The target is a helix-turn-helix domain protein from Ruminococcus albus, and the sequence used here may be just one domain of it.

Target sequence: MKKITARDYLRIIRENYGTIHYCAETCGFKSSDFGNIEAGVENDIRVIANTFFLFSRRFGLNYYELMMMEAKFQLGDEPPKTKPKANVSFAELLKKTRTQAGISQAKLADTICCTKFTVYTWECGDNIPDLEMLERICYALKVPADFFDAVYKAERFQPRTPRERKKKE

The binder is a helical minibinder of 87 residues.

Starting design: MTEEEIFDILVDLIDEQAKENGVKLDTFDVDDPADQFILALLLVKIKNTNPELFDEVKKVLDDILENQEAFEKFAEYYQKKKKEKNQ

The site is mostly helical. One stretch of the target supplies I45, R46, I48, A49 and F53, and another runs from Y63 and Y64 through M67, M68 and A71 to L75. The starting design lays its second helix across both, with its third helix beside the target's Y64. Every structure and every change in binding we discuss comes from computation, and none has been measured.

The first trial makes three edits to the starting design, N50->S, V60->A and F74->L, and together they are predicted to boost binding greatly. None of these binder positions, in a loop, helix 3 and helix 4 respectively, holds a steady target contact before or after. The pose shifts, however. The backbone of binder I64 and L65 gains hydrogen bonds to the target's Y64, and L65 settles against target M68, while binder N21 and V23 leave target I45. The effect is presumably indirect, and we cannot credit any one edit. All three are carried forward in the running best.

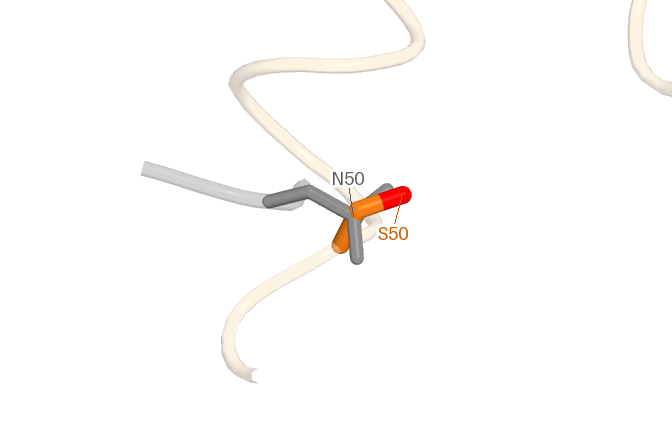
Binder edit N50->S, with no target residue near enough to draw; in the close-ups, old side chains are gray, new ones orange and target residues blue. Only one of the repeated predictions is pictured each time, with dashes for its possible hydrogen bonds; the text goes by what most predictions agree on, which may be fewer bonds.

The second trial, P33->G, is computed to be highly unfavorable. At the start of binder helix 2, the proline rests against the target's A49, F53 and Y63, and its backbone hydrogen-bonds to Y63. With glycine, no reliable pose emerges. Losing the ring probably costs both a nonpolar surface and the stiffness that positions this end of the helix.

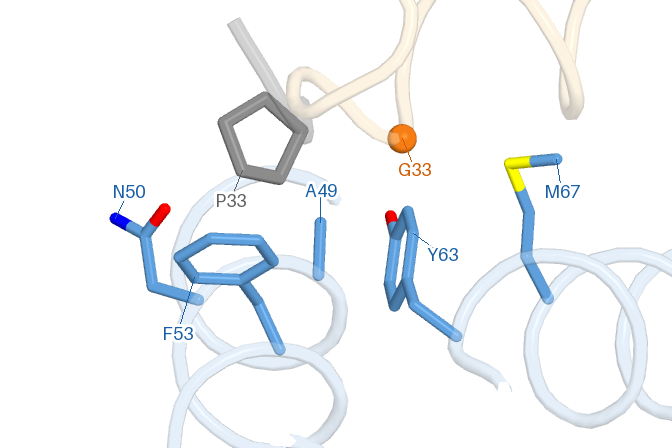
P33->G laid onto the earlier pose, with target A49, N50, F53, Y63 and M67.

Trial three combines D12->K, K24->F and F37->K, and the modelled interaction gets much weaker. Binder positions 12 and 24 have no steady hold on the target, whereas F37, in helix 2, nestles among its I45, I48, A49, M67, E70 and A71. The variant cannot be placed with confidence. A charge in that largely nonpolar pocket is the natural suspect, though the other edits may contribute.

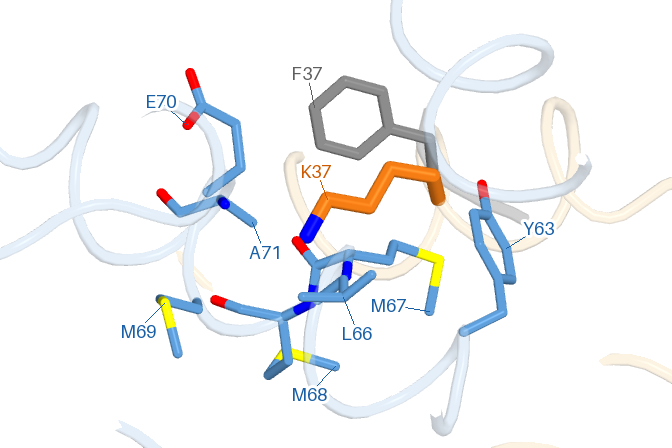
F37->K laid onto the earlier pose, with target Y63 and the stretch from L66 to A71.

In trial four, Q36->F, F37->V and L65->W are predicted to destabilize the complex severely. Binder Q36 normally lies against target Y63 and M67, and binder L65 touches target M68 while its backbone bonds to Y64 and K72. Again there is no dependable pose. Valine may underfill the F37 pocket, and the new rings may crowd their neighbors, but we cannot separate these effects.

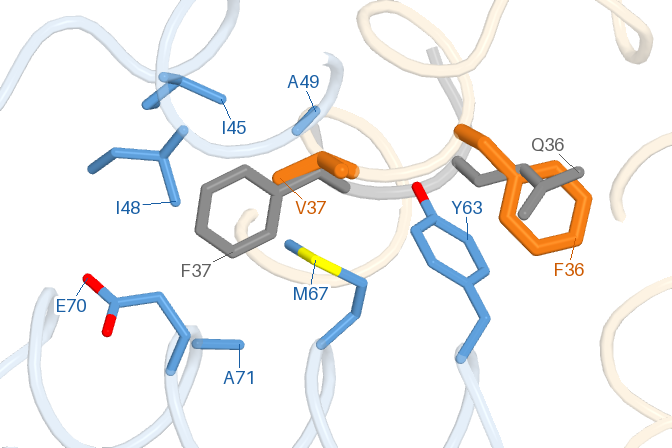
F37->V and Q36->F, with target I45, I48, A49, Y63, M67, E70 and A71.

Trial five brings F37->Q, L41->A and F71->V, a set expected to hurt badly. Besides F37, it replaces binder L41, which meets target I45, A71 and Q74, and binder F71, which reaches from helix 4 to target Y64, M67 and M68. Stripping so much hydrophobic surface at once plausibly explains why the variant finds no convincing placement.

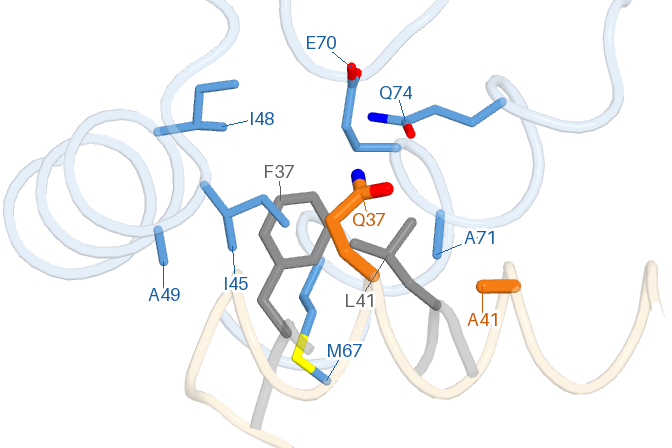
F37->Q and L41->A laid onto the earlier pose, with target I45, I48, A49, M67, E70, A71 and Q74.

With L41->Y alone, in trial six, the modelled interaction gets weaker. The tyrosine keeps the target's I45 and reaches L75, but gives up A71 and Q74. A long, flat ring apparently fits less snugly here than a branched leucine.

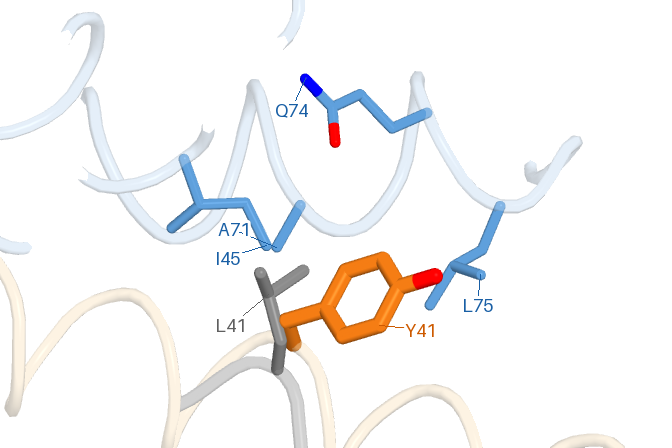
L41->Y, with target I45, A71, Q74 and L75.

Trial seven, Q36->R, is predicted to diminish binding. Where glutamine lies against the target's Y63 and M67, arginine only grazes them. These uncharged neighbors offer no salt bridge, so the longer, charged side chain seems to lose packing with nothing in return.

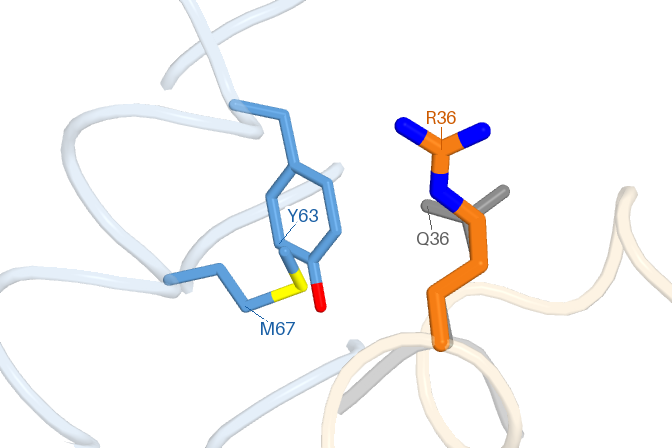
Q36->R, with target Y63 and M67.

For trial eight the edit is L41->T, and it is computed to be very unfavorable. No trustworthy pose remains. Threonine is short, polar and less suited to a helix, so it probably cannot span target I45, A71 and Q74 as leucine does. Taken with the tyrosine, this suggests that both size and shape matter at this position.

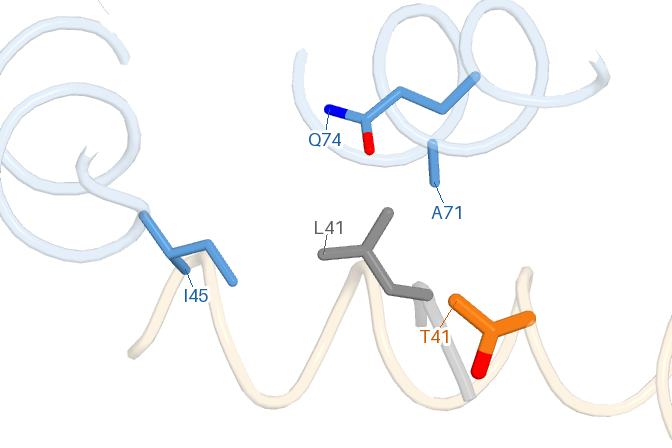
L41->T laid onto the earlier pose, with target I45, A71 and Q74.

Trial nine tests F37->H, which is expected to hurt. Histidine still touches the target's I45, A49, M67 and E70, but loses I48 and A71, and binder Q36 slips off target Y63. A smaller, more polar ring appears to be only a partial substitute. With this edit isolated, we have direct evidence that the predictions prefer phenylalanine here.

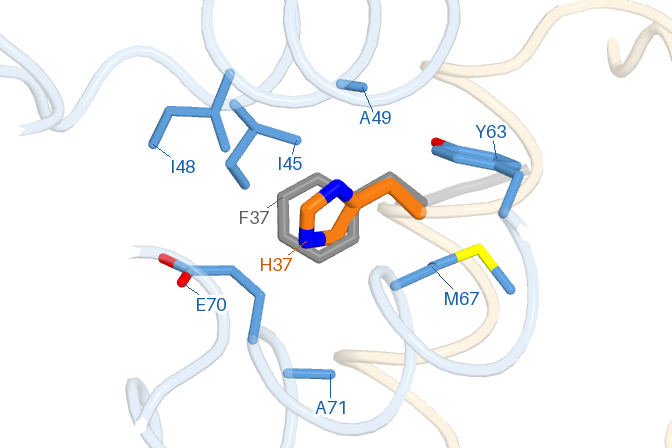
F37->H, with target I45, I48, A49, Y63, M67, E70 and A71.

In trial ten, I38->E is predicted to stabilize the complex. The isoleucine, in helix 2, packs against target I45, while the glutamate merely brushes it, so the contacts do not explain the gain. Perhaps this edge position is exposed enough to suit a charged, helix-friendly residue. E38 joins the running best.

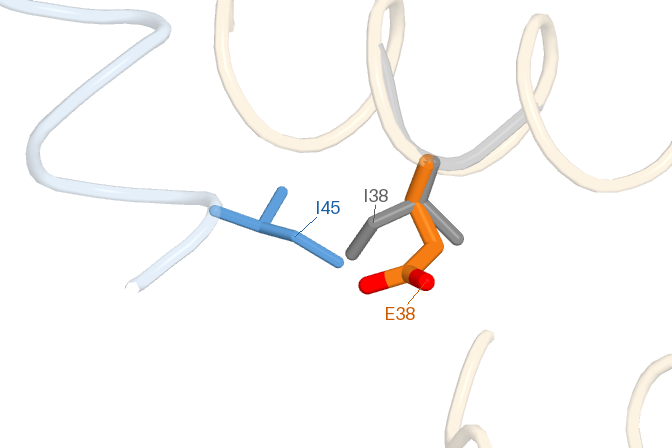
I38->E, with the old binder laid onto the new pose and target I45 drawn.

Trial eleven applies P33->L, E38->D and A40->R to that design, and they are predicted to diminish binding sharply. The edits remove the proline next to target F53 and Y63, shorten the glutamate, and put a long, charged side chain where alanine sits against target M67 and M68. The pose becomes too uncertain to read. Crowding by arginine is plausible, but so is the loss of proline.

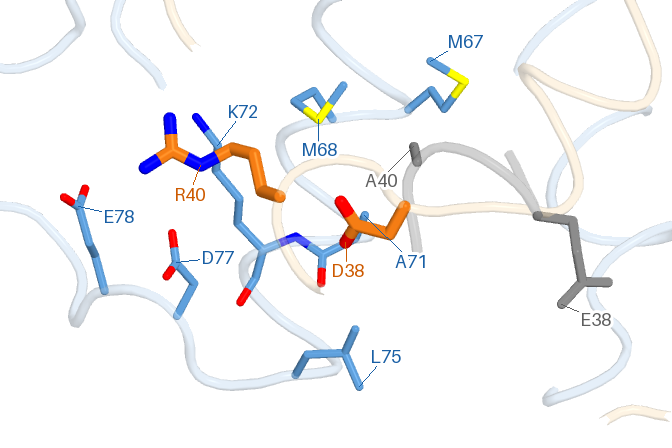
A40->R and E38->D laid onto the earlier pose, with target M67, M68, A71, K72, L75, D77 and E78.

Under L65->Y, E66->T and F71->V, in trial twelve, the modelled interaction gets far weaker. Binder positions 65 and 66 lose their steady target contacts, including backbone hydrogen bonds to Y64, and binder I64 and N67 lose their bonds to that tyrosine too. Valine at 71 keeps target Y64 but misses M67 and M68. This whole part of the interface seems to loosen, though no single edit can be blamed.

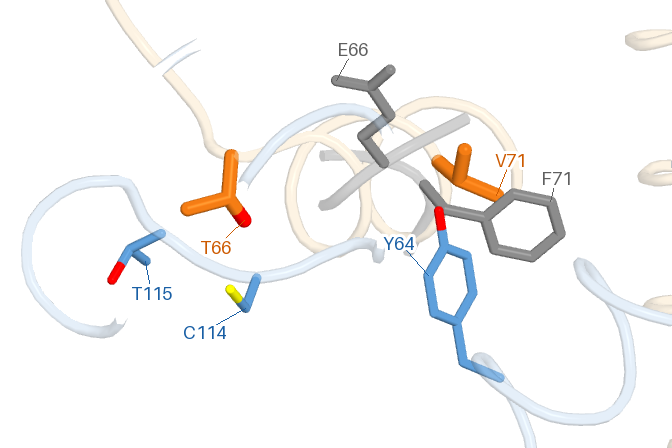
F71->V and E66->T, with the old binder laid onto the new pose and target Y64, C114 and T115 drawn.

Trial thirteen, E38->P, is computed to be strongly unfavorable. Proline restores packing on target I45, yet binder D32 loses its salt bridge to target R46, and binder K45 comes away from target L75. A proline inside a helix cannot donate the usual backbone hydrogen bond, so it probably distorts helix 2, which would explain losses on both sides of the edit.

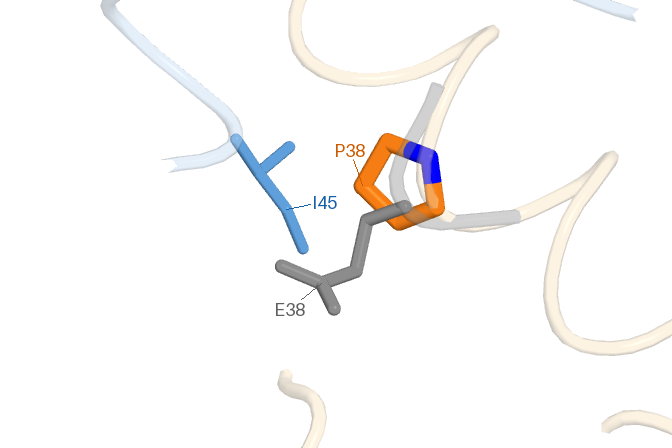
E38->P, with target I45.

K47->E, in trial fourteen, leaves predicted binding essentially unchanged. Although this position is on binder helix 2, neither side chain makes steady contact with the target, which is presumably why reversing the charge matters so little. The running best keeps its lysine.

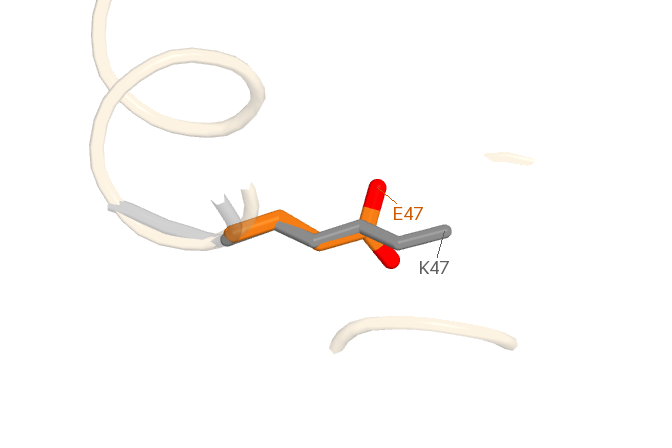
K47->E, with the old binder laid onto the new pose and no target residue near enough to draw.

Trial fifteen groups Q36->M, L41->V and N48->Y, and is predicted to destabilize the complex substantially. Methionine loses target Y63 and only skims M67. Valine retains just A71, where leucine in the running best also reaches I45, Q74 and L75. Tyrosine gives up the asparagine's hydrogen bond to the backbone of target L75 and hardly touches G76. Binder E38 gains packing on target I45, but that apparently cannot offset losses spread along the helix.

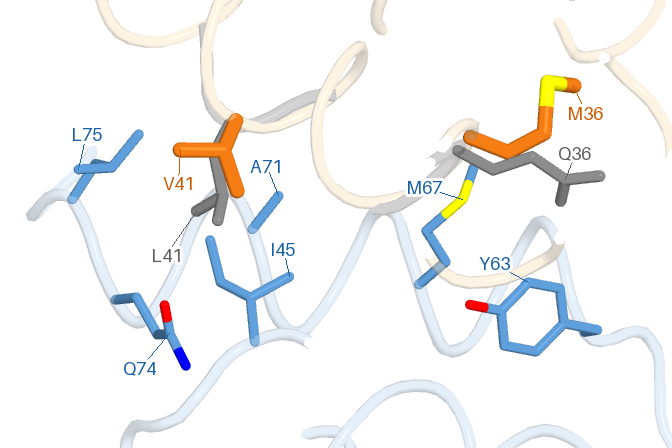
L41->V and Q36->M, with target I45, Y63, M67, A71, Q74 and L75.

In trial sixteen, D35->Q is computed to be roughly neutral. The aspartate, early in helix 2, forms a salt bridge with the target's R46, and glutamine makes no lasting contact. That bridge may be worth little because water competes for it, or because binder D32 also pairs with R46. The edit is not carried forward.

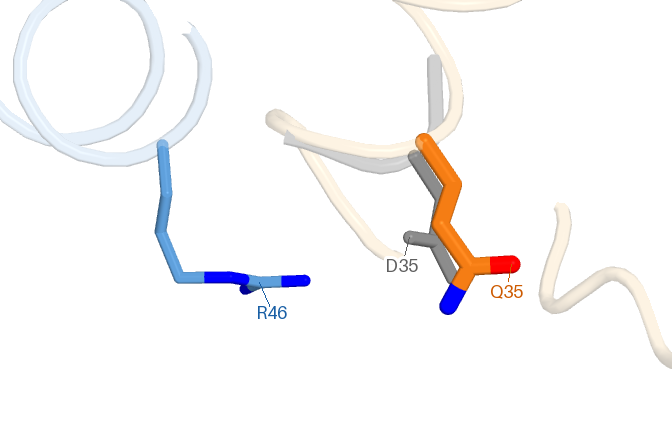
D35->Q, with target R46.

Trial seventeen, F71->P, is expected to hurt a great deal. Proline keeps the target's Y64 but loses M67 and M68, and the backbone bonds from binder I64 and N67 to Y64 disappear. The same losses accompanied valine here in trial twelve, suggesting that the large ring helps hold the neighboring backbone in place. Proline may also disturb helix 4.

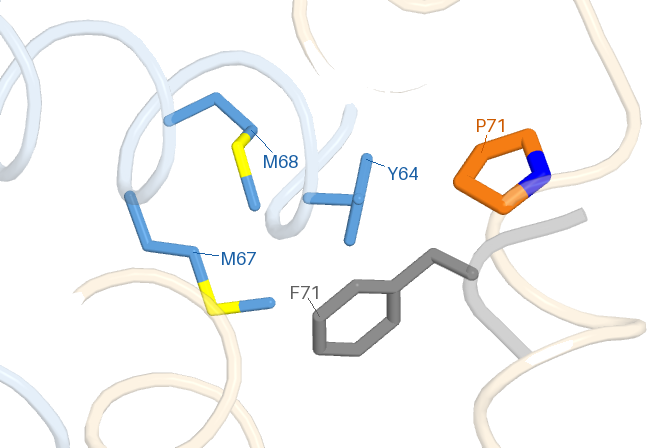
F71->P, with target Y64, M67 and M68.

The best design overall is therefore the one from trial ten, carrying N50->S, V60->A, F74->L and I38->E. Its interface is modelled with confidence, and it is predicted to bind much more strongly than the start.

Final design: MTEEEIFDILVDLIDEQAKENGVKLDTFDVDDPADQFELALLLVKIKNTSPELFDEVKKALDDILENQEAFEKLAEYYQKKKKEKNQ

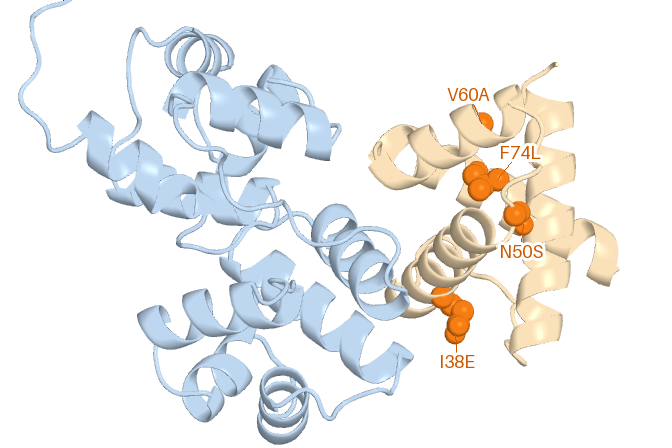
The final complex, with the target pale blue, the binder pale orange and the side chains that differ from the start as orange spheres.

So what does this target want from a binder? The predictions favor a helix laid across its nonpolar surface, with proline at binder position 33 against target F53 and Y63, phenylalanine at 37 in the pocket around I48, A49 and M67, and leucine at 41 between I45 and L75. They prefer glutamine to arginine at 36, and glutamate to isoleucine at the edge position 38. A small residue at 40 and a hydrogen-bonding one at 48 also look suitable, though neither is tested alone.

The other anchor is the target's Y64, held by the backbone of binder residues 64 to 67, with a large aromatic side chain at binder position 71 covering it and the target's M67 and M68. The charges at binder positions 35 and 47 appear negotiable, while edits away from the interface can matter, apparently by shifting the pose. The predictions argue against shrinking the hydrophobic anchors or making them polar, against a bulky ring at 41, and against proline within the binding helices, as at 38 or 71.